This site is chemically mixed. Most of it is helical, with one loop residue, Trp22, at the edge. Trp43, Tyr47, Phe48 and Met51 offer greasy and aromatic surface, but charged groups surround them: Glu24 and Glu55 are negative, Lys44 and Arg50 positive. A binder must cover the greasy strip while meeting each charge with a suitable partner. The target is a sulfurtransferase from Blochmannia, and the binder is a nanobody. All structures and binding outcomes here are computed, not measured, so whether any design really binds is unknown.

Target sequence: MNQDKTNIITDLNGYLINTQDWNEKIAIKLAQSEGIILNSIHWKIIYFVRMFYQEYSMFPKIQTLINIIATQHNQKKGNSRYLIQLFPKKSVAQQIAKIAGLPKPKKCL

Starting nanobody: QVQLQESGGGLVQPGGSLRLSCAASGTILSDMGHGWYRQAPGKERELVASIFSGGVTIYAESVEGRFTISRDNVKNTLYLQMNSLKPEDTAMYYCRDYLTRSWGQGTQVTVSS

Here is the predicted structure of the unmutated complex.
Amino acid sequence: MNQDKTNIITDLNGYLINTQDWNEKIAIKLAQSEGIILNSIHWKIIYFVRMFYQEYSMFPKIQTLINIIATQHNQKKGNSRYLIQLFPKKSVAQQIAKIAGLPKPKKCL
Amino acid sequence: QVQLQESGGGLVQPGGSLRLSCAASGTILSDMGHGWYRQAPGKERELVASIFSGGVTIYAESVEGRFTISRDNVKNTLYLQMNSLKPEDTAMYYCRDYLTRSWGQGTQVTVSS
């Protein structure tokens, strides 16, 4: 069996098994499996949620993500709509967490 | 263990500029990135700017367009260029290494006439 440093091991739901293995190349492949080609705004969100999780051991509220990116576009255009355009599957938080190599977000405690 | 030392703070008039430096030792820079935080009296420490692998940067809304974070990997030094300073930028500024979760001791920035 050939060992390949680009091999990605995920659970059945697409979450990275070993979060320490995460890097930008892995993130691109995880995003491709979600049907997403990462752009500069995607990367800002991904790095922010990874840093936030490192700092607080929790996934940020969706409103926090909206606020972080609000200045990247015309602020008056539905910021939550823009986030859904970036991460279009039915759970934006879960899609972001998969790509960012973070655990599945839990519902509000 | 990483050691972080901030410098470059001081007293400056509104509209002025400062360049903060954070010298890192005892660590290898990582994909997790680095950041500048600040804490004004009576307030919680807040993110100012982060820099990650590939030069990806994030800024707090209050400093967007005025501050620039950068890194010199040869000198192992993180920088914060602060332009168009306002009194509300007055705070103790800290650098942080996200991998080791290390903080520097801080450097004071005071913006007043």
């Amino acid at each position: 069996m050939n060992q390949d440093k680009t091999n990605i091991i995920t659970d059945l739901n697409g979450y990275l098994i070993n979060t320490q293995d995460w890097n930008e190349k892995i993130a691109i492949k995880l995003a491709q499996s979600e049907g997403i080609i990462l752009n500069s705004i995607h990367w800002k969100i991904i790095y922010f949620v990874r840093m936030f999780y490192q700092e607080y051991s929790m996934f940020p509220k969706i409103q926090t993500l909206i606020n972080i990116i609000a200045t990247q576009h015309n602020q008056k255009k539905g910021n939550s709509r823009y986030l859904i355009q970036l991460f279009p599957k039915k759970s934006v938080a879960q899609q972001i967490a998969k790509i960012a190599g973070l655990p599945k977000p839990k519902k509000c405690l | 263990q990483v050691q972080l030392q901030e410098s470059g703070g001081g007293l400056v008039q509104p509209g002025g500029s400062l360049r903060l430096s954070c010298a890192a030792s005892g660590t290898i820079l990582s994909d997790m990135g680095h950041g500048w935080y600040r804490q004004a009296p009576g307030k919680e420490r807040e993110l100012v700017a982060s820099i990650f692998s590939g030069g990806v940067t994030i800024y707090a809304e209050s400093v967007e367009g005025r501050f620039t974070i950068s890194r010199d990997n040869v000198k192992n030094t993180l920088y914060l260029q602060m332009n168009s300073l306002k009194p509300e930028d007055t705070a103790m500024y800290y650098c942080r290494d996200y991998l080791t979760r290390s903080w520097g001791q801080g450097t004071q920035v005071t913006v007043s006439s």

Residues are numbered sequentially along each chain. In the starting model, the binder's CDR2 lies over the greasy strip: Phe52 touches Tyr47 and Met51, Val56 touches Trp43 and Tyr47, and Ile58 touches Lys44 and Phe48. In CDR3, Arg96 forms a salt bridge with Glu55, while Tyr98 meets Met51. Each variant below edits the running best, which at first is this starting design.

### Variant 1: Gly54 to Phe, Val56 to Ile, Tyr98 to Leu

Here Gly54 to Phe, Val56 to Ile and Tyr98 to Leu are examined together. Binding to the target is predicted to be strongly diminished by them, so the starting design remains the running best. Gly54 had no steady contact, Val56 covered Trp43 and Tyr47, and Tyr98 lay on Met51 with a backbone hydrogen bond to Gln54. The model finds no placement it can trust for the variant, so the contacts cannot say which edit does the harm.

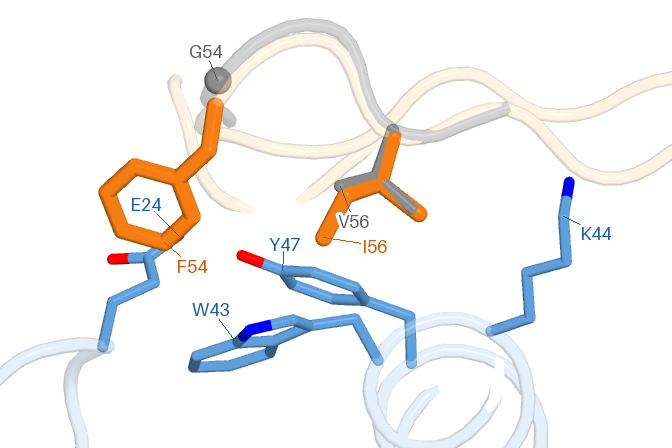
Val56 to Ile and Gly54 to Phe, with the variant laid onto the earlier pose: old side chains gray, new ones orange, and target residues Glu24, Trp43, Lys44 and Tyr47 blue. Here and below, any dashes link polar atoms that lie close in one sampled model; the discussion ignores those that don't recur across predictions.

### Variant 2: Leu29 to Ile

Versus the running best, Leu29 to Ile is predicted to bind better, and it is carried forward. Residue 29 is in CDR1, and neither the old nor the new side chain makes a steady contact with the target. The two are isomers, equally greasy but branched differently. Any benefit is presumably indirect, perhaps through the shape of the loop, and the contacts do not explain it.

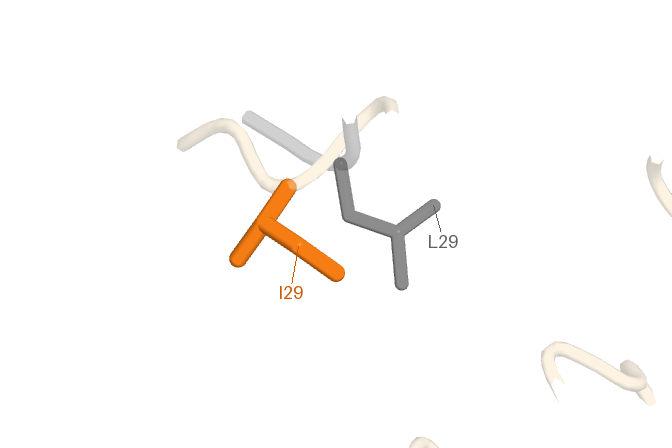
Leu29 to Ile in CDR1, where no target residue is close enough to be drawn.

### Variant 3: Asp31 to Ser, Gly54 to Leu, Tyr98 to Phe

The variant with Asp31 to Ser, Gly54 to Leu and Tyr98 to Phe looks, in the model, like a better binder than the running best, and takes its place. Asp31 sat against Trp22 with its negative charge near Glu24; Ser31 keeps the Trp22 contact without that charge. Leu54 reaches Glu24, Trp43 and Tyr47, where glycine had no side chain to offer. Phe98 keeps Tyr98's contacts with Met51, Glu55 and Gln54. The binder's Arg101 side chain also gains a hydrogen bond to the backbone of Glu55. Less repulsion and more greasy cover may both help, but the edits arrive together and the credit cannot be divided.

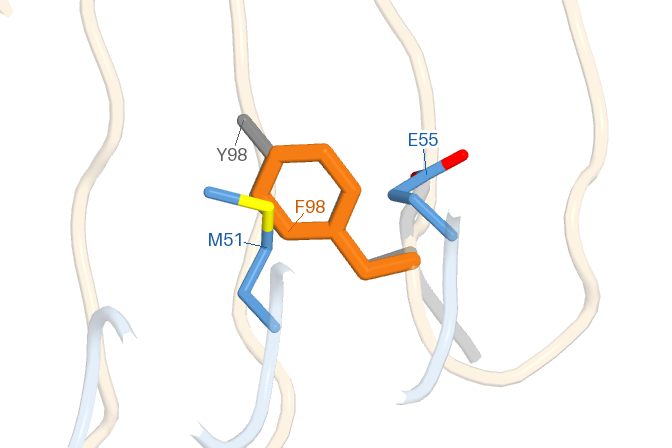
Tyr98 to Phe beside target residues Met51 and Glu55.

### Variant 4: Met32 to Tyr, Ser53 to Lys, Leu54 to Phe

For the variant with Met32 to Tyr, Ser53 to Lys and Leu54 to Phe, the predicted binding affinity holds about steady, and the running best stays. Met32 lay on Arg50 and Gln54; Tyr32 touches Tyr47 and hydrogen-bonds to Arg50. Ser53 had hydrogen bonds to Glu24 and Tyr47, which Lys53 exchanges for a salt bridge with Glu24. Phe54 keeps Glu24 and Trp43 but loses Tyr47. Elsewhere, binder residues Tyr59, Glu61 and Leu99 lose contacts with Gln72, Thr71 and Gln54. The gains and losses may roughly cancel.

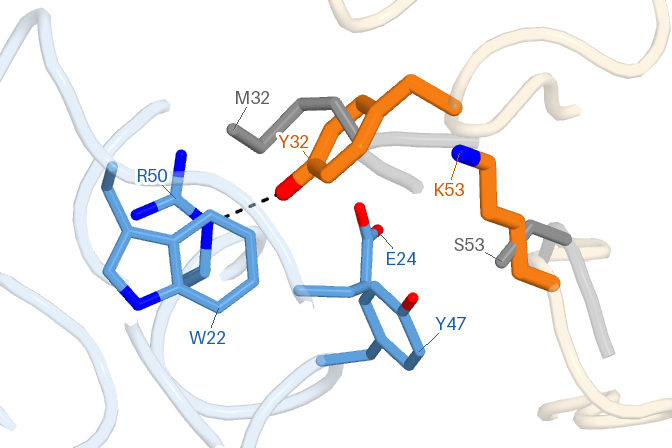
Met32 to Tyr and Ser53 to Lys, with the old binder laid onto the new pose, near target residues Trp22, Glu24, Tyr47 and Arg50.

### Variant 5: Ser53 to Gln, Leu54 to Phe, Ile58 to Tyr

Looking at Ser53 to Gln, Leu54 to Phe and Ile58 to Tyr, the computed binding verdict is unfavorable, and the running best is kept. The binder settles in a different pose. Gln53 has no steady contact, so the hydrogen bonds to Glu24 and Tyr47 are gone. Phe54 moves to the target's Ile68 and Gln72. Ile58 had covered Lys44, Phe48 and Gln72; Tyr58 instead meets the target's Phe52, Tyr56 and Thr64. The larger rings may not fit the original arrangement, though this set cannot show which edit shifts it.

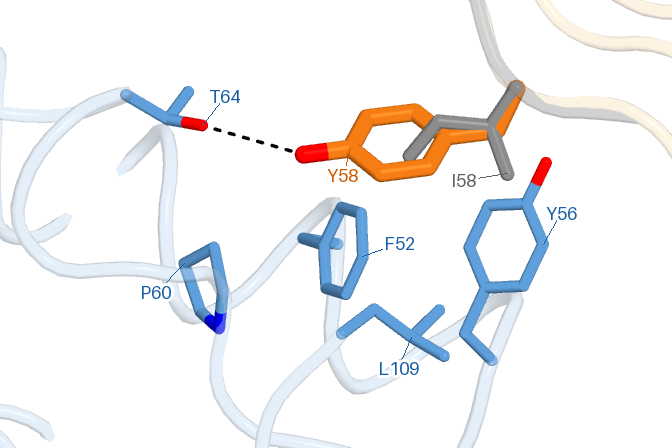
Ile58 to Tyr, with the old binder laid onto the new pose, near target residues Phe52, Tyr56, Pro60, Thr64 and Leu109.

### Variant 6: Phe52 to Tyr, Val56 to Tyr, Arg96 to Ser

Predicted affinity for the target after Phe52 to Tyr, Val56 to Tyr and Arg96 to Ser: much reduced. The running best stands. Phe52 had covered Tyr47 and Met51, Val56 had touched Trp43, Lys44 and Tyr47, and Arg96 had paired with Glu55. No reliable pose emerges for the variant. Serine has no charge to offer Glu55, so losing the salt bridge is one plausible cost, but the two added tyrosines are equally open to suspicion.

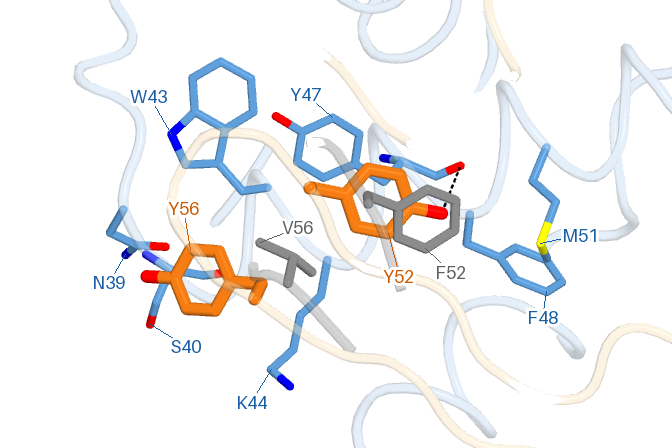
Val56 to Tyr and Phe52 to Tyr over target residues Asn39, Ser40, Trp43, Lys44, Tyr47, Phe48 and Met51.

### Variant 7: Leu54 to Phe

Here Leu54 to Phe is examined alone. Binding to the target is predicted to be diminished by it, and the running best is unchanged. Leu54 touched Glu24, Trp43 and Tyr47; in a different overall pose, Phe54 lies against Lys44, Ile68 and Gln72. The wider, flat ring probably fits less well where the compact leucine sat. The same edit was present in variant 5, which also adopted a different pose.

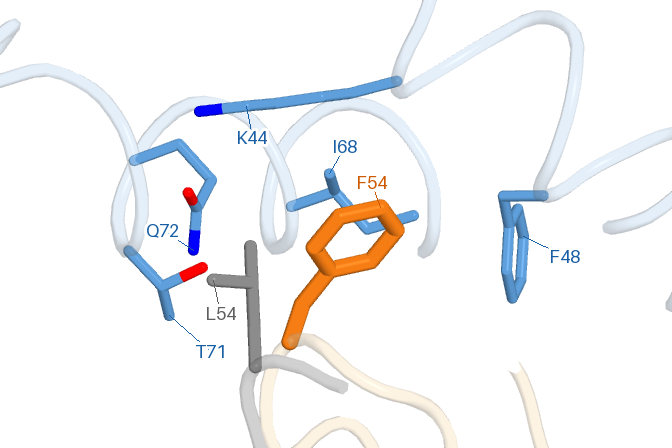
Leu54 to Phe, with the old binder laid onto the new pose, near target residues Lys44, Phe48, Ile68, Thr71 and Gln72.

### Variant 8: Met32 to Tyr

Versus the running best, Met32 to Tyr is predicted to bind worse, and it is not carried forward. Met32's contacts with Arg50 and Gln54 give way to a contact with Trp22 and a hydrogen bond to Arg50. Nearby, Leu99 loses its backbone hydrogen bond to Gln54, and Arg101 loses its bond to the backbone of Glu55. The new polar contact apparently does not repay what the bulkier side chain disturbs.

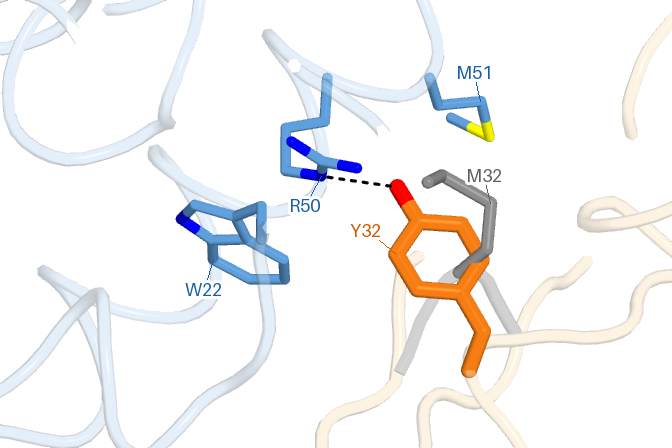
Met32 to Tyr, with the old binder laid onto the new pose, near target residues Trp22, Arg50 and Met51.

### Variant 9: Ser53 to Lys, Val56 to Ile, Phe98 to Tyr

The variant with Ser53 to Lys, Val56 to Ile and Phe98 to Tyr looks, by prediction, like a better binder than the running best, and replaces it. Lys53 trades serine's hydrogen bonds to Glu24 and Tyr47 for a salt bridge with Glu24. Ile56 keeps Trp43, Lys44 and Tyr47 and adds Ser40. Tyr98 retains all of Phe98's contacts. Ser31 gains a hydrogen bond to Glu24, although Arg101 loses its bond to Glu55. Opposite charge at 53 and extra greasy reach at 56 both suit their surroundings, but their shares are not separated.

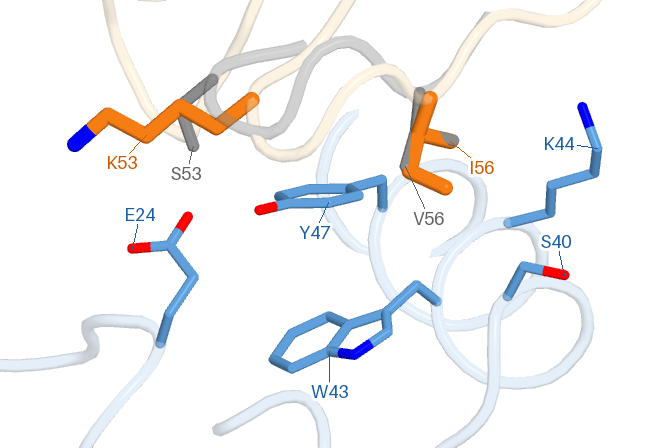
Val56 to Ile and Ser53 to Lys near target residues Glu24, Ser40, Trp43, Lys44 and Tyr47.

### Variant 10: Met32 to His, Ile56 to Val, Arg101 to Thr

For the variant with Met32 to His, Ile56 to Val and Arg101 to Thr, the predicted binding affinity declines sharply, and the running best stays. Met32 had touched Arg50 and Gln54, Ile56 had covered Ser40, Trp43, Lys44 and Tyr47, and Arg101 had only grazed Gln54. The variant's pose is too uncertain to read. Valine served at 56 in earlier designs, so that edit alone seems an unlikely cause of so large a drop.

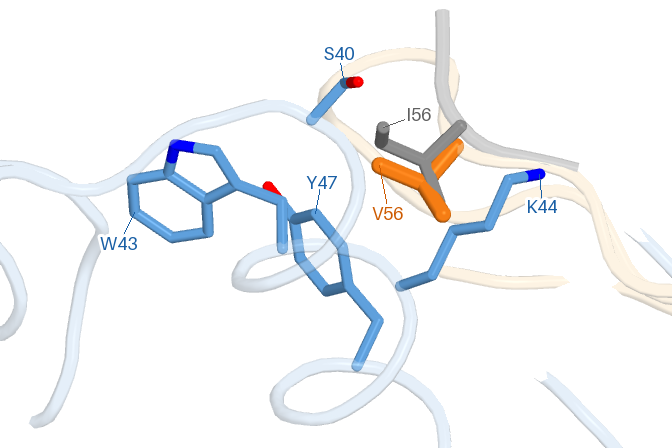
Ile56 to Val, with the variant laid onto the earlier pose, near target residues Ser40, Trp43, Lys44 and Tyr47.

### Variant 11: Leu54 to Tyr

Looking at Leu54 to Tyr, the computed binding verdict is strongly unfavorable, and the running best holds. Tyr54 keeps Glu24 but loses Trp43 and Tyr47. Ser31 also loses Trp22 and Glu24, and Ile56 loses Ser40. A larger side chain with a polar end is probably a poor substitute for leucine in this greasy spot.

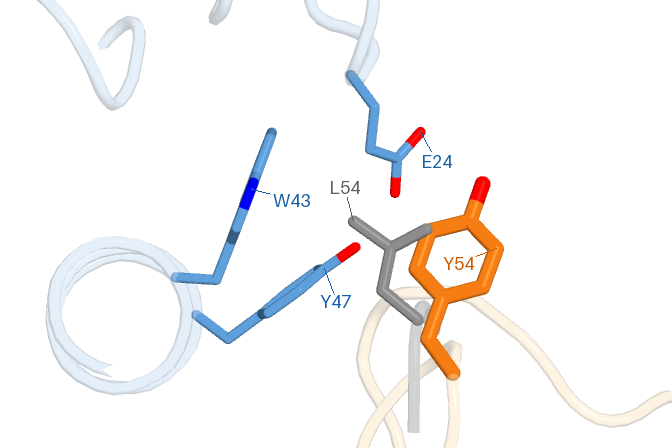
Leu54 to Tyr near target residues Glu24, Trp43 and Tyr47.

### Variant 12: Phe52 to Tyr, Ile58 to Leu, Arg101 to Met

Predicted affinity for the target after Phe52 to Tyr, Ile58 to Leu and Arg101 to Met: greatly reduced. The running best is retained. Phe52 had covered Tyr47 and Met51, Ile58 had covered Lys44 and Phe48, and Arg101 had lightly met Gln54. With no dependable pose for the variant, the loss cannot be assigned to any one edit.

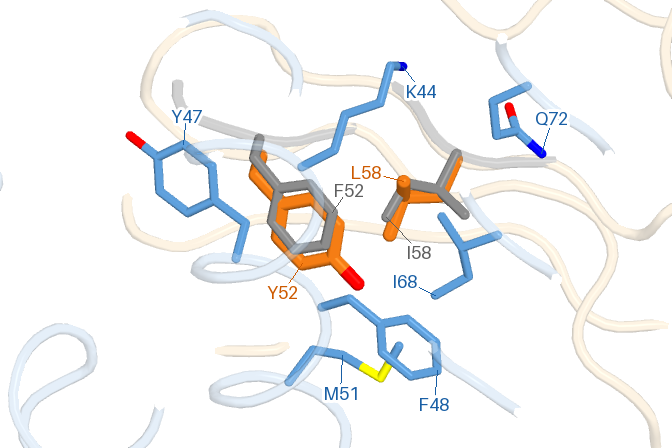
Ile58 to Leu and Phe52 to Tyr, with the variant laid onto the earlier pose, near target residues Lys44, Tyr47, Phe48, Met51, Ile68 and Gln72.

### Variant 13: Met32 to Arg

Here Met32 to Arg is examined. Binding to the target is predicted to be severely diminished by it, and the running best remains. Met32 touched Arg50 and Gln54; Arg32 has no steady contact, and the pose shifts. Ser31 loses Trp22 and Glu24, and Glu64 loses Thr71. Placing a positive charge near the target's Arg50 likely causes repulsion.

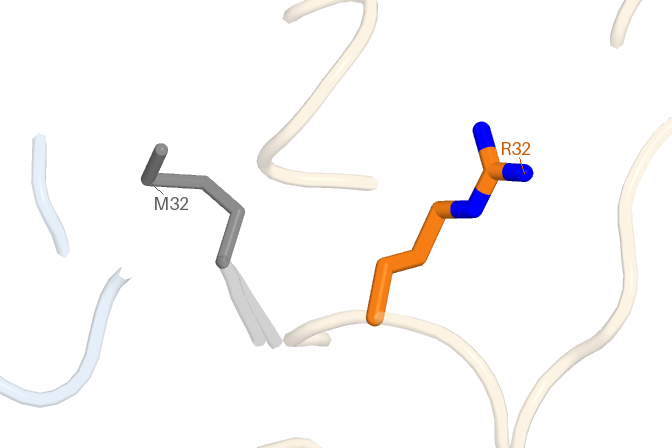
Met32 to Arg, with the old binder laid onto the new pose, where no target residue is close enough to be drawn.

### Variant 14: Lys53 to Arg, Leu54 to Phe, Thr57 to Val

Versus the running best, the combination of Lys53 to Arg, Leu54 to Phe and Thr57 to Val is predicted to bind far worse, and it is dropped. Lys53 had its salt bridge with Glu24, Leu54 touched Glu24, Trp43 and Tyr47, and Thr57 gave a backbone hydrogen bond to Lys44. The variant yields no pose worth interpreting. Leu54 to Phe was unfavorable alone in an earlier background and may contribute, but the other two edits remain untested by themselves.

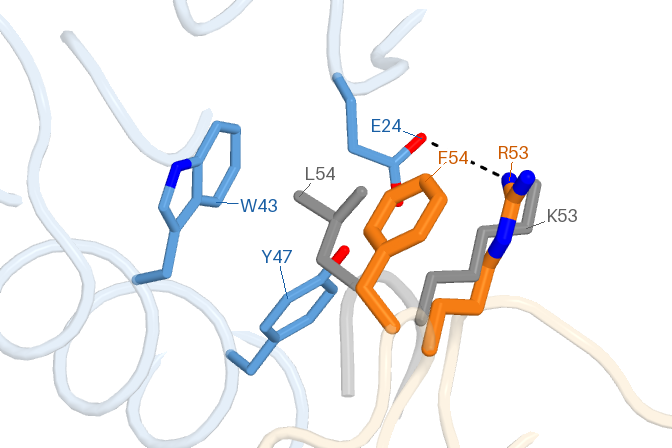
Leu54 to Phe and Lys53 to Arg near target residues Glu24, Trp43 and Tyr47.

### Variant 15: Tyr98 to Phe

The Tyr98 to Phe variant looks, in the model, like neither a better nor a worse binder than the running best, which therefore stays. Both side chains lie against Met51 and Glu55, and both residues make the backbone hydrogen bond to Gln54. The aromatic ring seems to matter here more than tyrosine's hydroxyl.

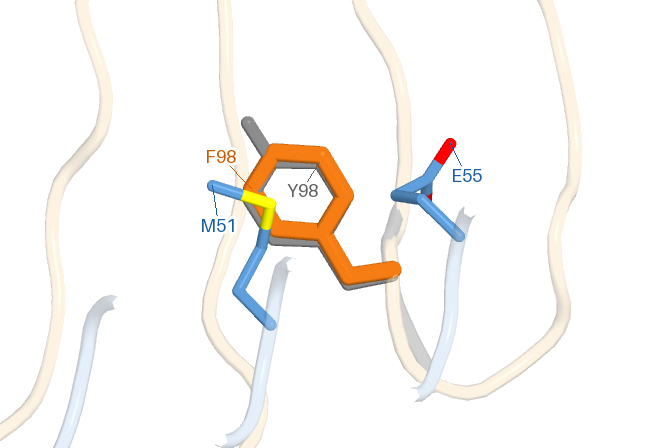
Tyr98 to Phe beside target residues Met51 and Glu55.

### Variant 16: Arg101 to Ile

For the Arg101 to Ile variant, the predicted binding affinity falls sharply, and the running best is kept. Arg101 only grazed Gln54, and the variant has no trustworthy pose. So slight a contact does not explain so large a loss. Still, this single edit shows that position 101 can matter greatly, and variants 10 and 12 also replaced this arginine.

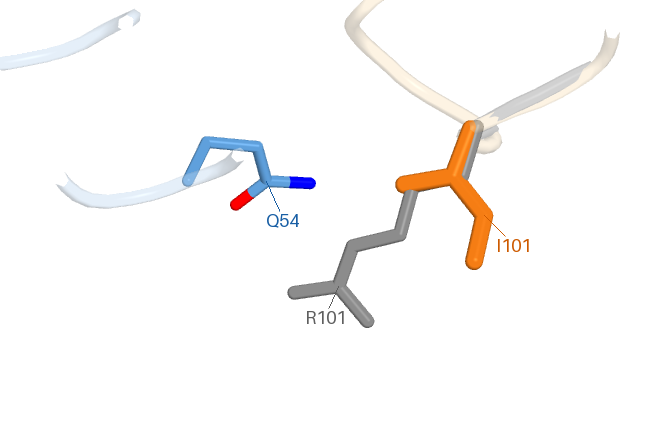
Arg101 to Ile, with the variant laid onto the earlier pose, near target residue Gln54.

### Variant 17: Phe52 to Ile, Tyr59 to Thr, Arg101 to Pro

Looking at Phe52 to Ile, Tyr59 to Thr and Arg101 to Pro, the computed binding verdict is heavily unfavorable, and the running best is unchanged. Phe52 had covered Tyr47 and Met51, Tyr59 had given a backbone hydrogen bond to Gln72, and Arg101 had brushed Gln54. The variant's pose is unreliable. Losing Arg101 may be enough to account for the drop, given variant 16, but the other edits could add to it.

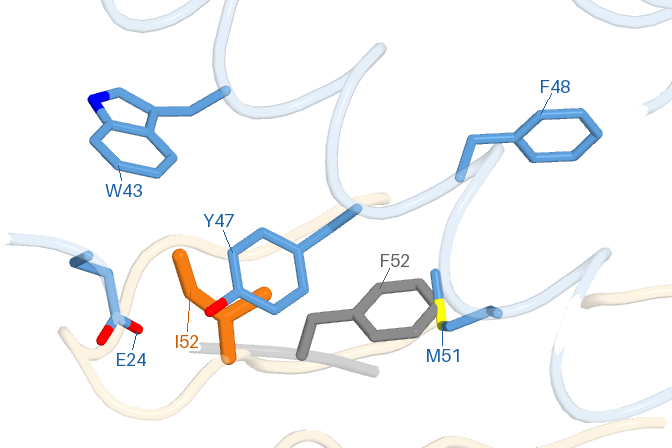
Phe52 to Ile near target residues Glu24, Trp43, Tyr47, Phe48 and Met51.

### The overall best

The best design overall is the one from variant 9, predicted to bind far better than the start. It differs by Ile29, Ser31, Lys53, Leu54 and Ile56, and position 98 is tyrosine again.

Final design: QVQLQESGGGLVQPGGSLRLSCAASGTIISSMGHGWYRQAPGKERELVASIFKLGITIYAESVEGRFTISRDNVKNTLYLQMNSLKPEDTAMYYCRDYLTRSWGQGTQVTVSS

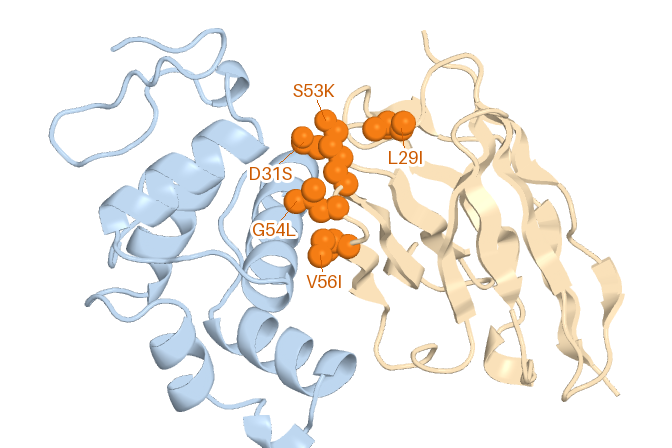
The whole final complex, with the target pale blue, the binder pale orange, and the side chains that differ from the start shown as orange spheres.

### What this target wants from a binder

The predictions favor a greasy CDR2 over the helical strip. Position 54 suits leucine, which reaches Trp43 and Tyr47; phenylalanine and tyrosine each did worse when tried alone. Position 56 suits a branched aliphatic side chain, valine or isoleucine. Phe52 and Ile58 cover Tyr47, Met51, Lys44 and Phe48, and no set that replaced either one improved on the running best, though neither was tested alone.

Charge needs matching at the edges. Near Glu24, the favored designs carry serine at 31 and lysine at 53 rather than aspartate and serine, though both changes came in with others. Arg96 pairs with Glu55, and its only replacement was in a failed set. At 32, methionine is favored beside Arg50: tyrosine was worse, and arginine far worse.

In CDR3, position 98 wants an aromatic ring, with tyrosine and phenylalanine predicted to be equivalent. Arg101 is best left alone, even though its contacts do not show why. The thing to avoid is judging a residue only by how much it touches: Leu29 and Arg101 both mattered more in the predictions than their contacts suggest.